Client: How can a nanobody grip a surface where positive and negative charges sit beside tyrosine rings and an exposed strand edge? That is the problem on 50S ribosomal protein L7 from Bacillota.

The target is: MNKQIANLLGLCQRAGKLLTGDALVKNTIKKDKALLVLLATDASERTKKEFYRMAQVNEITVYEIGTKVDFGWAVGKSQRAAVVVTDENFSRGIIELIERGEA

The starting nanobody is: QVQLVESGGGLVQAGGSLRLSCAASRSNKSIRYIGWYRQAPGKQRELVADIFYNGIAIYADSVKGRFTIARDNAKNTAYLQMNSLKPEDTAVYYCNAIAVTIKAEFLWGQGTQVTVSS

The predicted pose of the binder on its target:
Amino acid sequence: MNKQIANLLGLCQRAGKLLTGDALVKNTIKKDKALLVLLATDASERTKKEFYRMAQVNEITVYEIGTKVDFGWAVGKSQRAAVVVTDENFSRGIIELIERGEA
Amino acid sequence: QVQLVESGGGLVQAGGSLRLSCAASRSNKSIRYIGWYRQAPGKQRELVADIFYNGIAIYADSVKGRFTIARDNAKNTAYLQMNSLKPEDTAVYYCNAIAVTIKAEFLWGQGTQVTVSS
């Protein structure tokens, strides 16, 4: 995971705008509070499919980046298959870093 | 932009069969999942069948043993063979695909009416 993305995730979490944990993430997606889902590349196909389908129904942007370990390190917790961002400015900033890293 | 081109559907007698097709425009190896949802009047849209790039398929309990989904990755096309059709299978069937490189793109077809008469 790009260090700038990891740092921004850490800031997002400290600001109370990043949610982790499968149940909480799924609930946030269902209540239409999620603006961006980040999904670990090494999450199981069953887990990925579940998050993709939920995000699709709720029209939420999804990027597949990093690993479960990367997400855990970025937020100072154990491994995470997915994280959700609930803030527009953080979501935009994270997306810009992801897309810039491709160039 | 990837587009879904649907075909098949129509009116059929109970016990009959139909085959739906869904082709994603342009060759795109990032079509990770493709399948069908259906929606009957007054009901919520529900998953019917879904197939992953590697051929693993998932079916709703209500269609297991009667419907078969397959995909041709060279043509970016999925096929839903619907056998032993029942009046409760009457619905609009929507092709759905998820294309992923690093960003997920969610694609829906316009829908195809399937009507099963008793």
């Amino acid at each position: 995971m790009n260090k700038q993305i990891a740092n921004l995730l850490g800031l997002c979490q400290r600001a109370g705008k990043l949610l982790t944990g499968d149940a909480l993430v799924k609930n946030t997606i269902k209540k239409d509070k999620a603006l961006l889902v980040l999904l670990a590349t090494d999450a199981s196909e069953r887990t990925k499919k579940e998050f993709y389908r939920m995000a699709q129904v709720n029209e939420i942007t999804v990027y597949e980046i990093g690993t479960k370990v990367d997400f855990g390190w970025a937020v100072g917790k154990s491994q995470r298959a997915a994280v959700v961002v609930t803030d527009e400015n953080f979501s935009r900033g994270i997306i810009e870093l992801i897309e810039r890293g491709e160039a | 932009q990837v587009q879904l081109v649907e075909s098949g559907g129509g009116l059929v007698q109970a016990g009959g069969s139909l085959r739906l097709s869904c082709a994603a425009s342009r060759s795109n190896k990032s079509i990770r999942y493709i399948g069908w949802y259906r929606q009957a009047p007054g009901k919520q849209r529900e998953l019917v069948a879904d197939i992953f790039y590697n051929g693993i398929a998932i079916y709703a309990d209500s269609v297991k043993g009667r419907f078969t989904i397959a995909r041709d990755n060279a043509k970016n096309t999925a096929y839903l063979q619907m056998n032993s059709l029942k009046p409760e299978d009457t619905a609009v069937y929507y092709c759905n695909a998820i294309a992923v490189t690093i960003k997920a793109e969610f694609l829906w077809g316009q829908g195809t009416q399937v009507t099963v008469s008793s």

Consultant: Every structure and outcome here is computed, so better binding means a better predicted interface, untested by experiment. Numbering runs sequentially along each chain, without an antibody scheme.

At the start, the binder's CDR1 and CDR2 face a target helix bearing E45, K49, Y52 and R53. In CDR3, binder I102 and A104 form backbone hydrogen bonds with the target strand at E64 and V62.

Client: The first round makes Y33F and I102V. Binder Y33 hydrogen-bonds to target E45 and rests against K49 and Y52, while the I102 side chain touches target Y63 and E102. What happens?

Consultant: Computed binding goes down, so the starting design remains the current lead. F33 keeps the ring contacts but has no hydroxyl for target E45. V102 keeps its backbone bond and target Y63 but no longer reaches E102. Either loss could contribute.

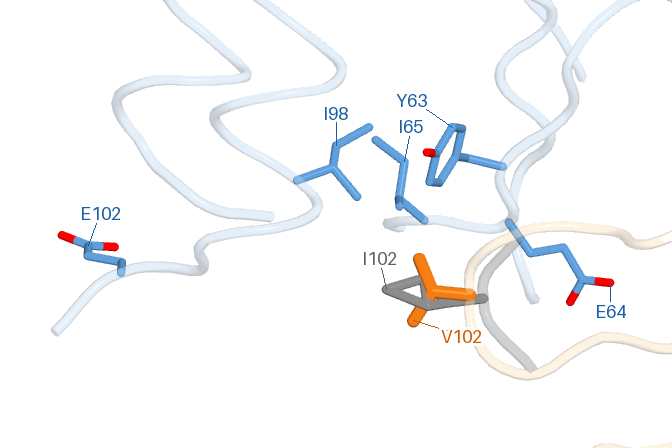
I102V beside target Y63, E64 and E102, with the old side chain gray, the new one orange and target residues blue. Dashes in these pictures mark polar contacts in a single prediction; a bond that most other predictions lack is treated as absent in the text.

Client: Round two combines Y33H, I102V and F106L. Besides the two positions we just saw, it changes binder F106 in CDR3, which lies against target A55 and Q56.

Consultant: This variant ranks far lower and cannot be placed reliably on the target. Shrinking three contact residues may remove too much packing, but their effects cannot be separated.

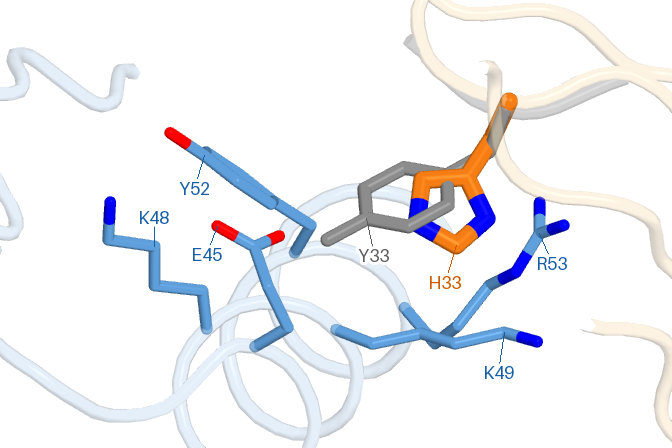
Y33H laid onto the earlier design's pose, near target E45, K49 and Y52.

Client: What about F52Y, F106L and L107F in round three? Binder F52 in CDR2 touches target E45, F106 covers target A55 and Q56, and L107 has no steady partner.

Consultant: That is a far poorer predicted binder, with no dependable bound arrangement. Sharing F106L with the previous round casts suspicion on losing that ring, though neither round isolates it.

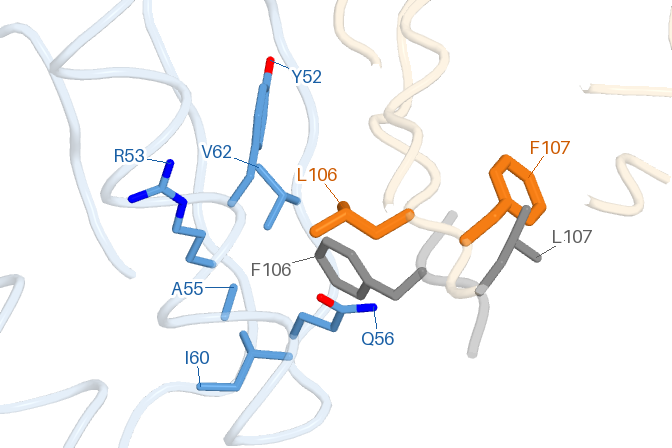
F106L and L107F with target Y52, A55, Q56 and V62.

Client: Round four is K103M alone. Binder K103 in CDR3 lies along target Y63.

Consultant: The substitution is predicted to diminish binding, and the binder's placement becomes uncertain. Methionine can ordinarily lie against a ring much as lysine does, so the contacts do not explain this.

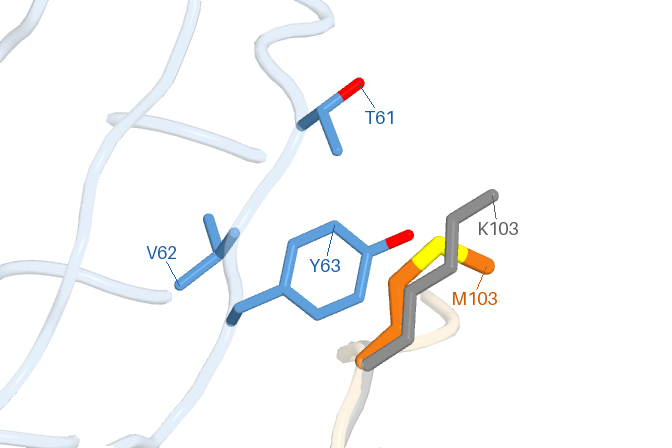
K103M beside target T61, V62 and Y63.

Client: Round five makes T101D, at a CDR3 position with no lasting target contact.

Consultant: Computed binding is about the same, and the substitution is not kept. The aspartate finds no steady partner either, which probably explains why its charge matters little.

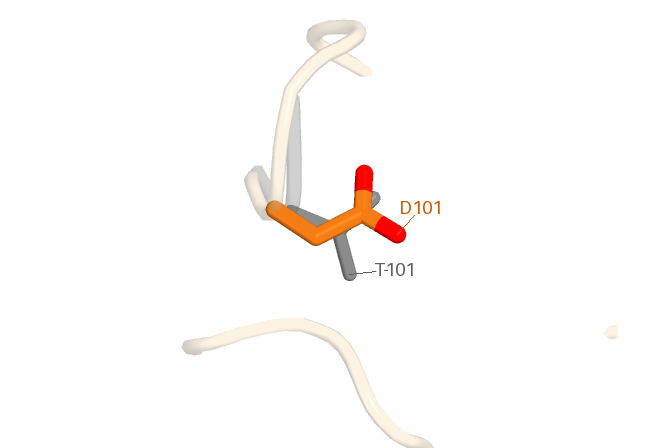
T101D, with no target residue close enough to be drawn.

Client: Round six is D50E. Binder D50 in CDR2 forms salt bridges with target K49 and R53. What does an extra methylene do?

Consultant: It is predicted to boost binding, and this variant becomes the current lead. E50 bridges to the same two residues. Its longer reach may suit their geometry in this setting, although it gains no new partner.

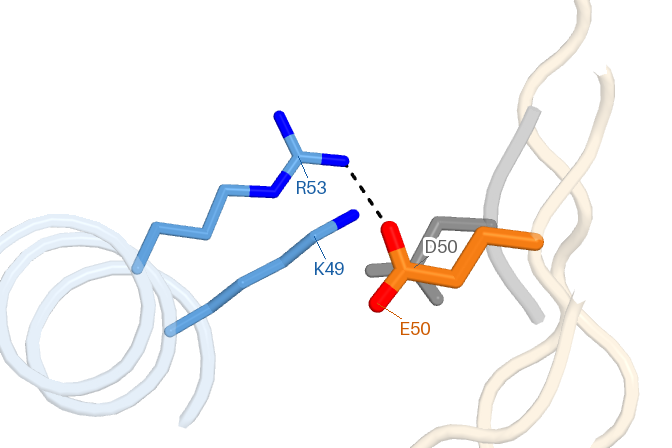
D50E with target K49 and R53.

Client: Round seven pairs I102Y with K103M. Both original binder residues touch target Y63, and I102 also meets target E102 and the E64 backbone.

Consultant: Computed binding falls sharply, and no trustworthy pose emerges. K103M was already unfavorable alone. A bulky tyrosine might also crowd the strand pairing, but that is conjecture.

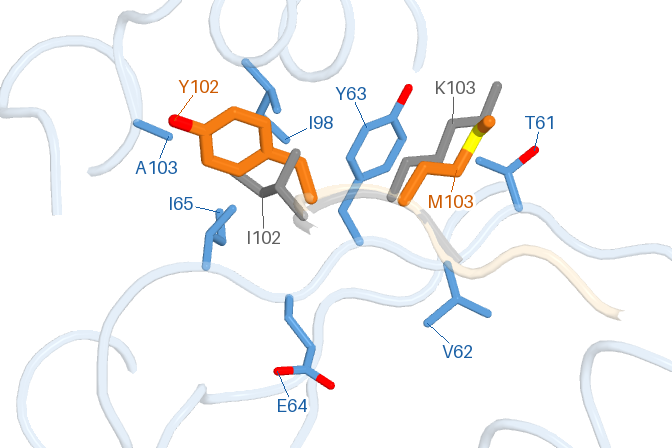
I102Y and K103M near target V62, Y63 and E64.

Client: Round eight brings F52H and I58E, both in CDR2. In the current lead, binder F52 has no steady contact, and I58 only grazes target K49.

Consultant: The pair ranks higher and is carried forward. H52 touches and hydrogen-bonds to target E45, while E58 forms a salt bridge with target K49. Binder W108, in the framework, also settles against target Q56. Polar side chains probably suit this charged stretch of helix better than hydrophobic ones, though neither substitution can claim the gain alone.

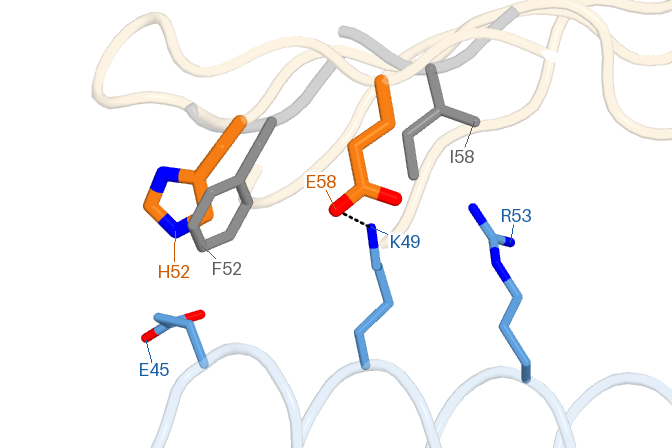
F52H and I58E with target E45, K49 and R53.

Client: Round nine makes E50D, A104V and E105D. Binder E50 bridges to target K49 and R53, A104 touches target Y52 and V62, and E105 has no steady partner.

Consultant: Computed binding goes up, and all three enter the current lead. V104 keeps alanine's contacts and adds target E64. D50 now bridges only to target K49, while binder E58 picks up R53. Binder R32 gains packing against target Y52 as V100 loses it, and binder Y37 loses its hydrogen bond to target R53.

Valine may fill the space beside the strand better, and a second acid at 58 may make the longer one at 50 unnecessary. The individual contributions remain unresolved.

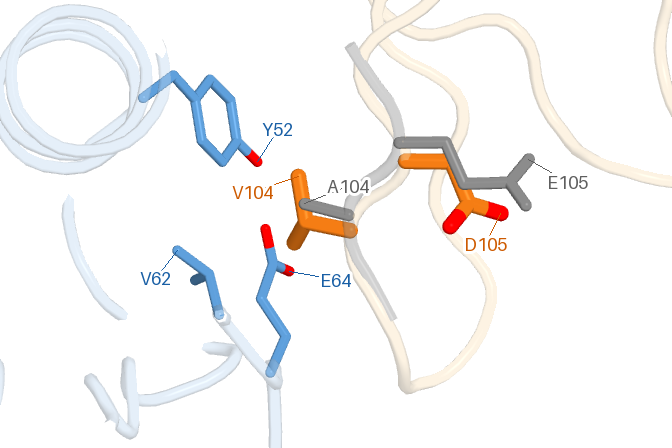
A104V and E105D with target Y52, V62 and E64.

Client: Round ten is H52W, replacing the binder histidine that hydrogen-bonds to target E45.

Consultant: It gives a poorer predicted binder. W52 lies against target K49 and Y52, and binder Y33 loses both of those contacts and its bond to E45. Binder Y53 takes up target E45, apparently without compensating. The large indole seems to displace Y33 from the helix.

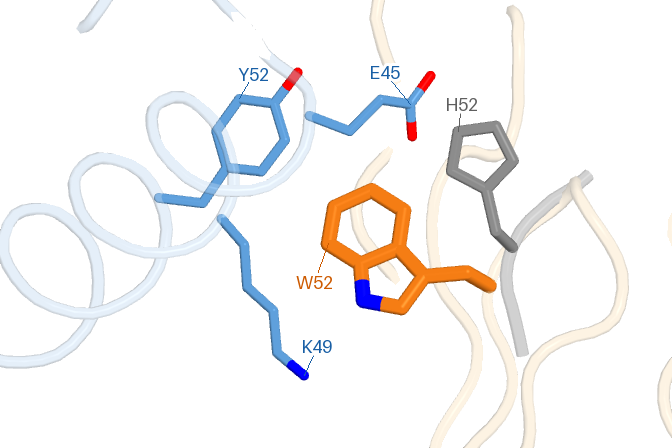
H52W with target E45, K49 and Y52.

Client: Round eleven puts I98Y and K103Y into CDR3. Binder I98 currently touches target Y52, and K103 touches target Y63.

Consultant: This design ranks lower. Both tyrosines keep those contacts, and Y98 adds packing and a hydrogen bond with target Q56. Binder Y33 gains a bond to the target E45 backbone, and D50 regains target R53. However, binder V100 and V104 both lose target E64, so the added bulk may disturb the loop's fit along the strand.

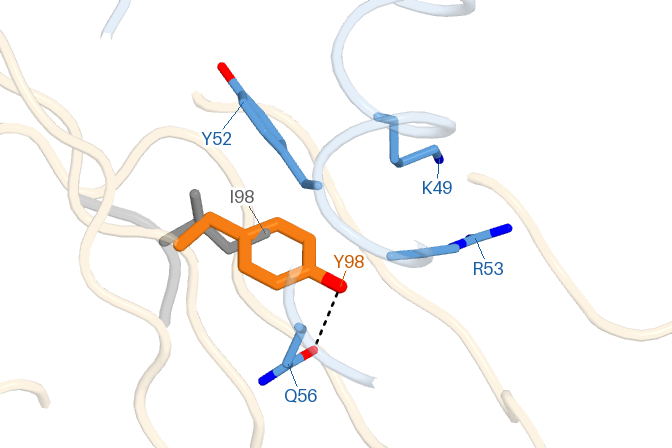
I98Y with target K49, Y52, R53 and Q56.

Client: Round twelve tries I102V and K103S. Both binder positions lean on target Y63, with I102 also reaching target E102.

Consultant: The ranking is essentially unchanged, so the current lead stays. V102 loses its side-chain contacts but keeps the backbone bond to target E64, and S103 still touches Y63. Position 103 therefore seems not to need a charge. The tolerance of valine also points toward Y33F as the liability in round one, although the background differs.

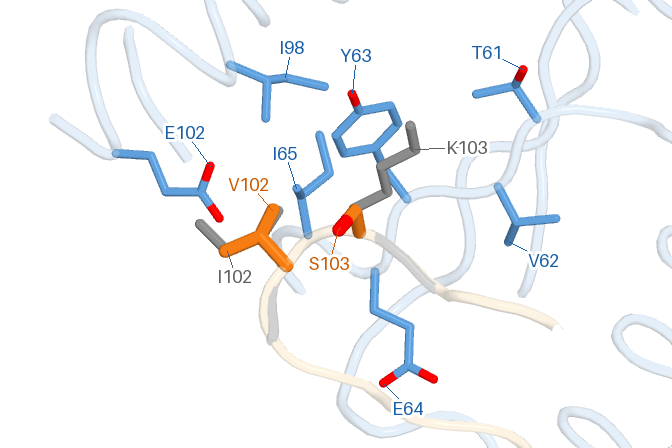
I102V and K103S beside target Y63, E64 and E102.

Client: Round thirteen combines I31A, A57T and I102G. Binder I31 in CDR1 and A57 in CDR2 have no steady contacts, while I102 meets target Y63, E64 and E102.

Consultant: Predicted binding holds about level, and none is kept. A31 and T57 find no partners, and G102 retains the backbone bond. Binder R32, H52 and V104 lose some packing, while W108 gains a hydrogen bond to target Q56. At 102, the backbone appears to matter more than the side chain.

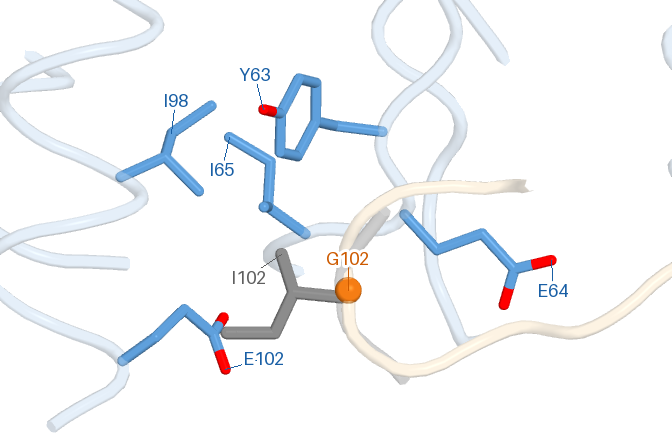
I102G with target Y63, E64 and E102.

Client: Round fourteen makes R32H, D50Y and F106Y. Binder R32 in CDR1 bridges to target E64 and hydrogen-bonds to Y52, though it sits near the like-charged K48. Binder D50 pairs with target K49, and F106 now nestles among target Y52, A55, Q56 and V62.

Consultant: Together they are predicted to diminish binding greatly. H32 only touches target Y52, and Y50 rests on target R53, so both positions lose their salt bridges. Y106 bonds to the target Y52 backbone but gives up A55 and V62. Lost charge pairing and a poorer hydrophobic fit are both plausible causes.

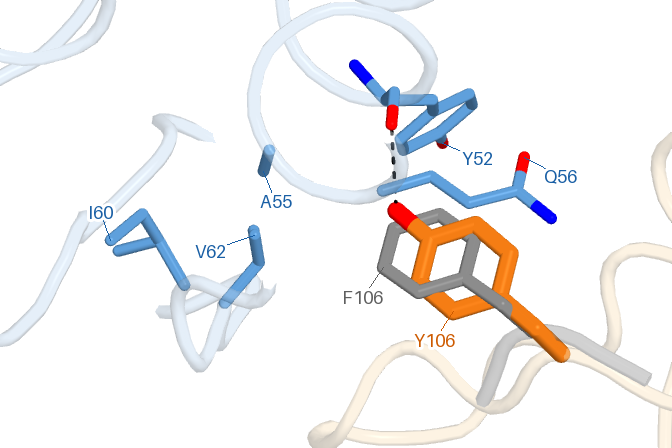
F106Y with target Y52, A55, Q56 and V62.

Client: Round fifteen has Y33V, D50R and F106Y. Binder Y33 holds target E45, K49 and Y52, D50 pairs with target K49, and F106 occupies the same patch as before.

Consultant: The variant ranks far below the current lead, with no reliable pose to inspect. Arginine would put positive charge near target K49 and R53, and valine removes both ring and hydroxyl at 33. Any of the three substitutions could contribute.

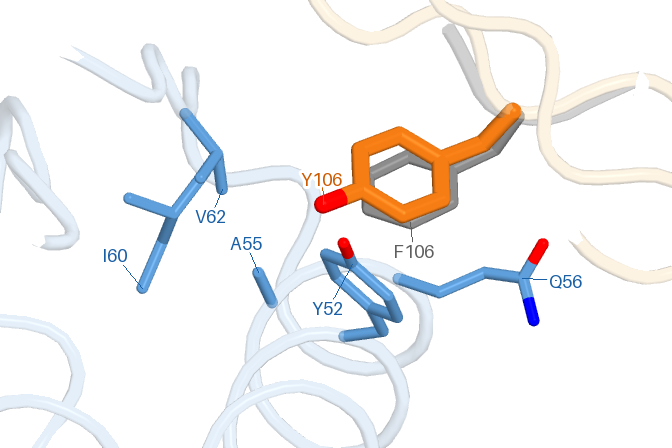
F106Y laid onto the earlier design's pose, near target Y52, A55, Q56 and V62.

Client: Round sixteen is Y33R alone, at the binder tyrosine that bonds to target E45 and lies against K49 and Y52.

Consultant: Computed binding drops steeply, and the complex has no well-defined arrangement. Arginine could in principle pair with target E45, but it lacks the aromatic ring and would sit beside positive K49. Tyrosine probably fits because it combines packing and hydrogen bonding without a charge.

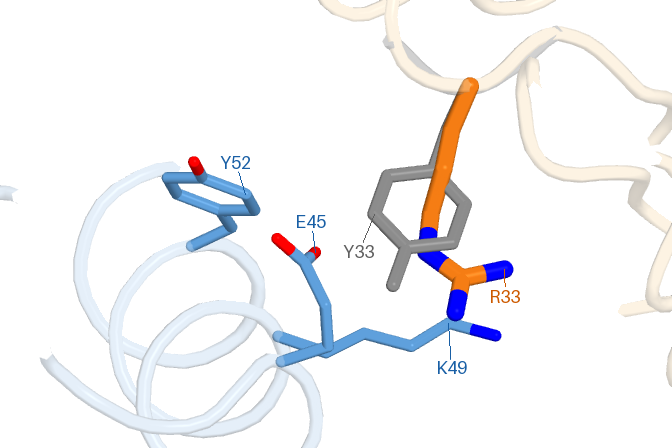
Y33R laid onto the earlier design's pose, near target E45, K49 and Y52.

Client: Which design comes out best overall?

Consultant: The lead from round nine, which ranks far above the start and has a confidently predicted interface. It carries F52H, I58E, A104V and E105D, with position 50 back to aspartate.

Its sequence is: QVQLVESGGGLVQAGGSLRLSCAASRSNKSIRYIGWYRQAPGKQRELVADIHYNGIAEYADSVKGRFTIARDNAKNTAYLQMNSLKPEDTAVYYCNAIAVTIKVDFLWGQGTQVTVSS

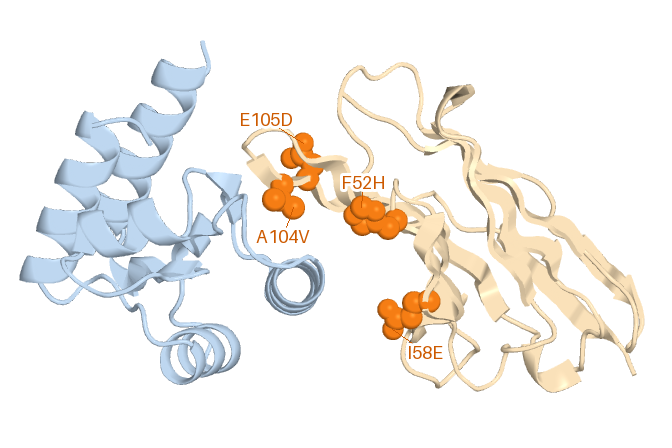
The whole final complex, with the target pale blue, the binder pale orange and side chains that differ from the start as orange spheres.

Client: So what does this target want from a binder?

Consultant: Along the helix, the predictions favor acids at binder positions 50 and 58 for target K49 and R53, tyrosine at 33, and a modest hydrogen-bonding residue such as histidine at 52 for target E45. Binder R32 supplies a salt bridge to target E64. Around target Y52 and V62, they favor hydrophobic packing from binder I98, V104 and F106, with the backbones of 102 and 104 paired to the target strand. Smaller side chains appear tolerated at 102, as does serine at 103.

They disfavor replacing binder Y33, tryptophan at 52 and methionine at 103. On evidence from combined substitutions only, they also argue against removing the acid at 50, replacing F106, or crowding CDR3 with tyrosines.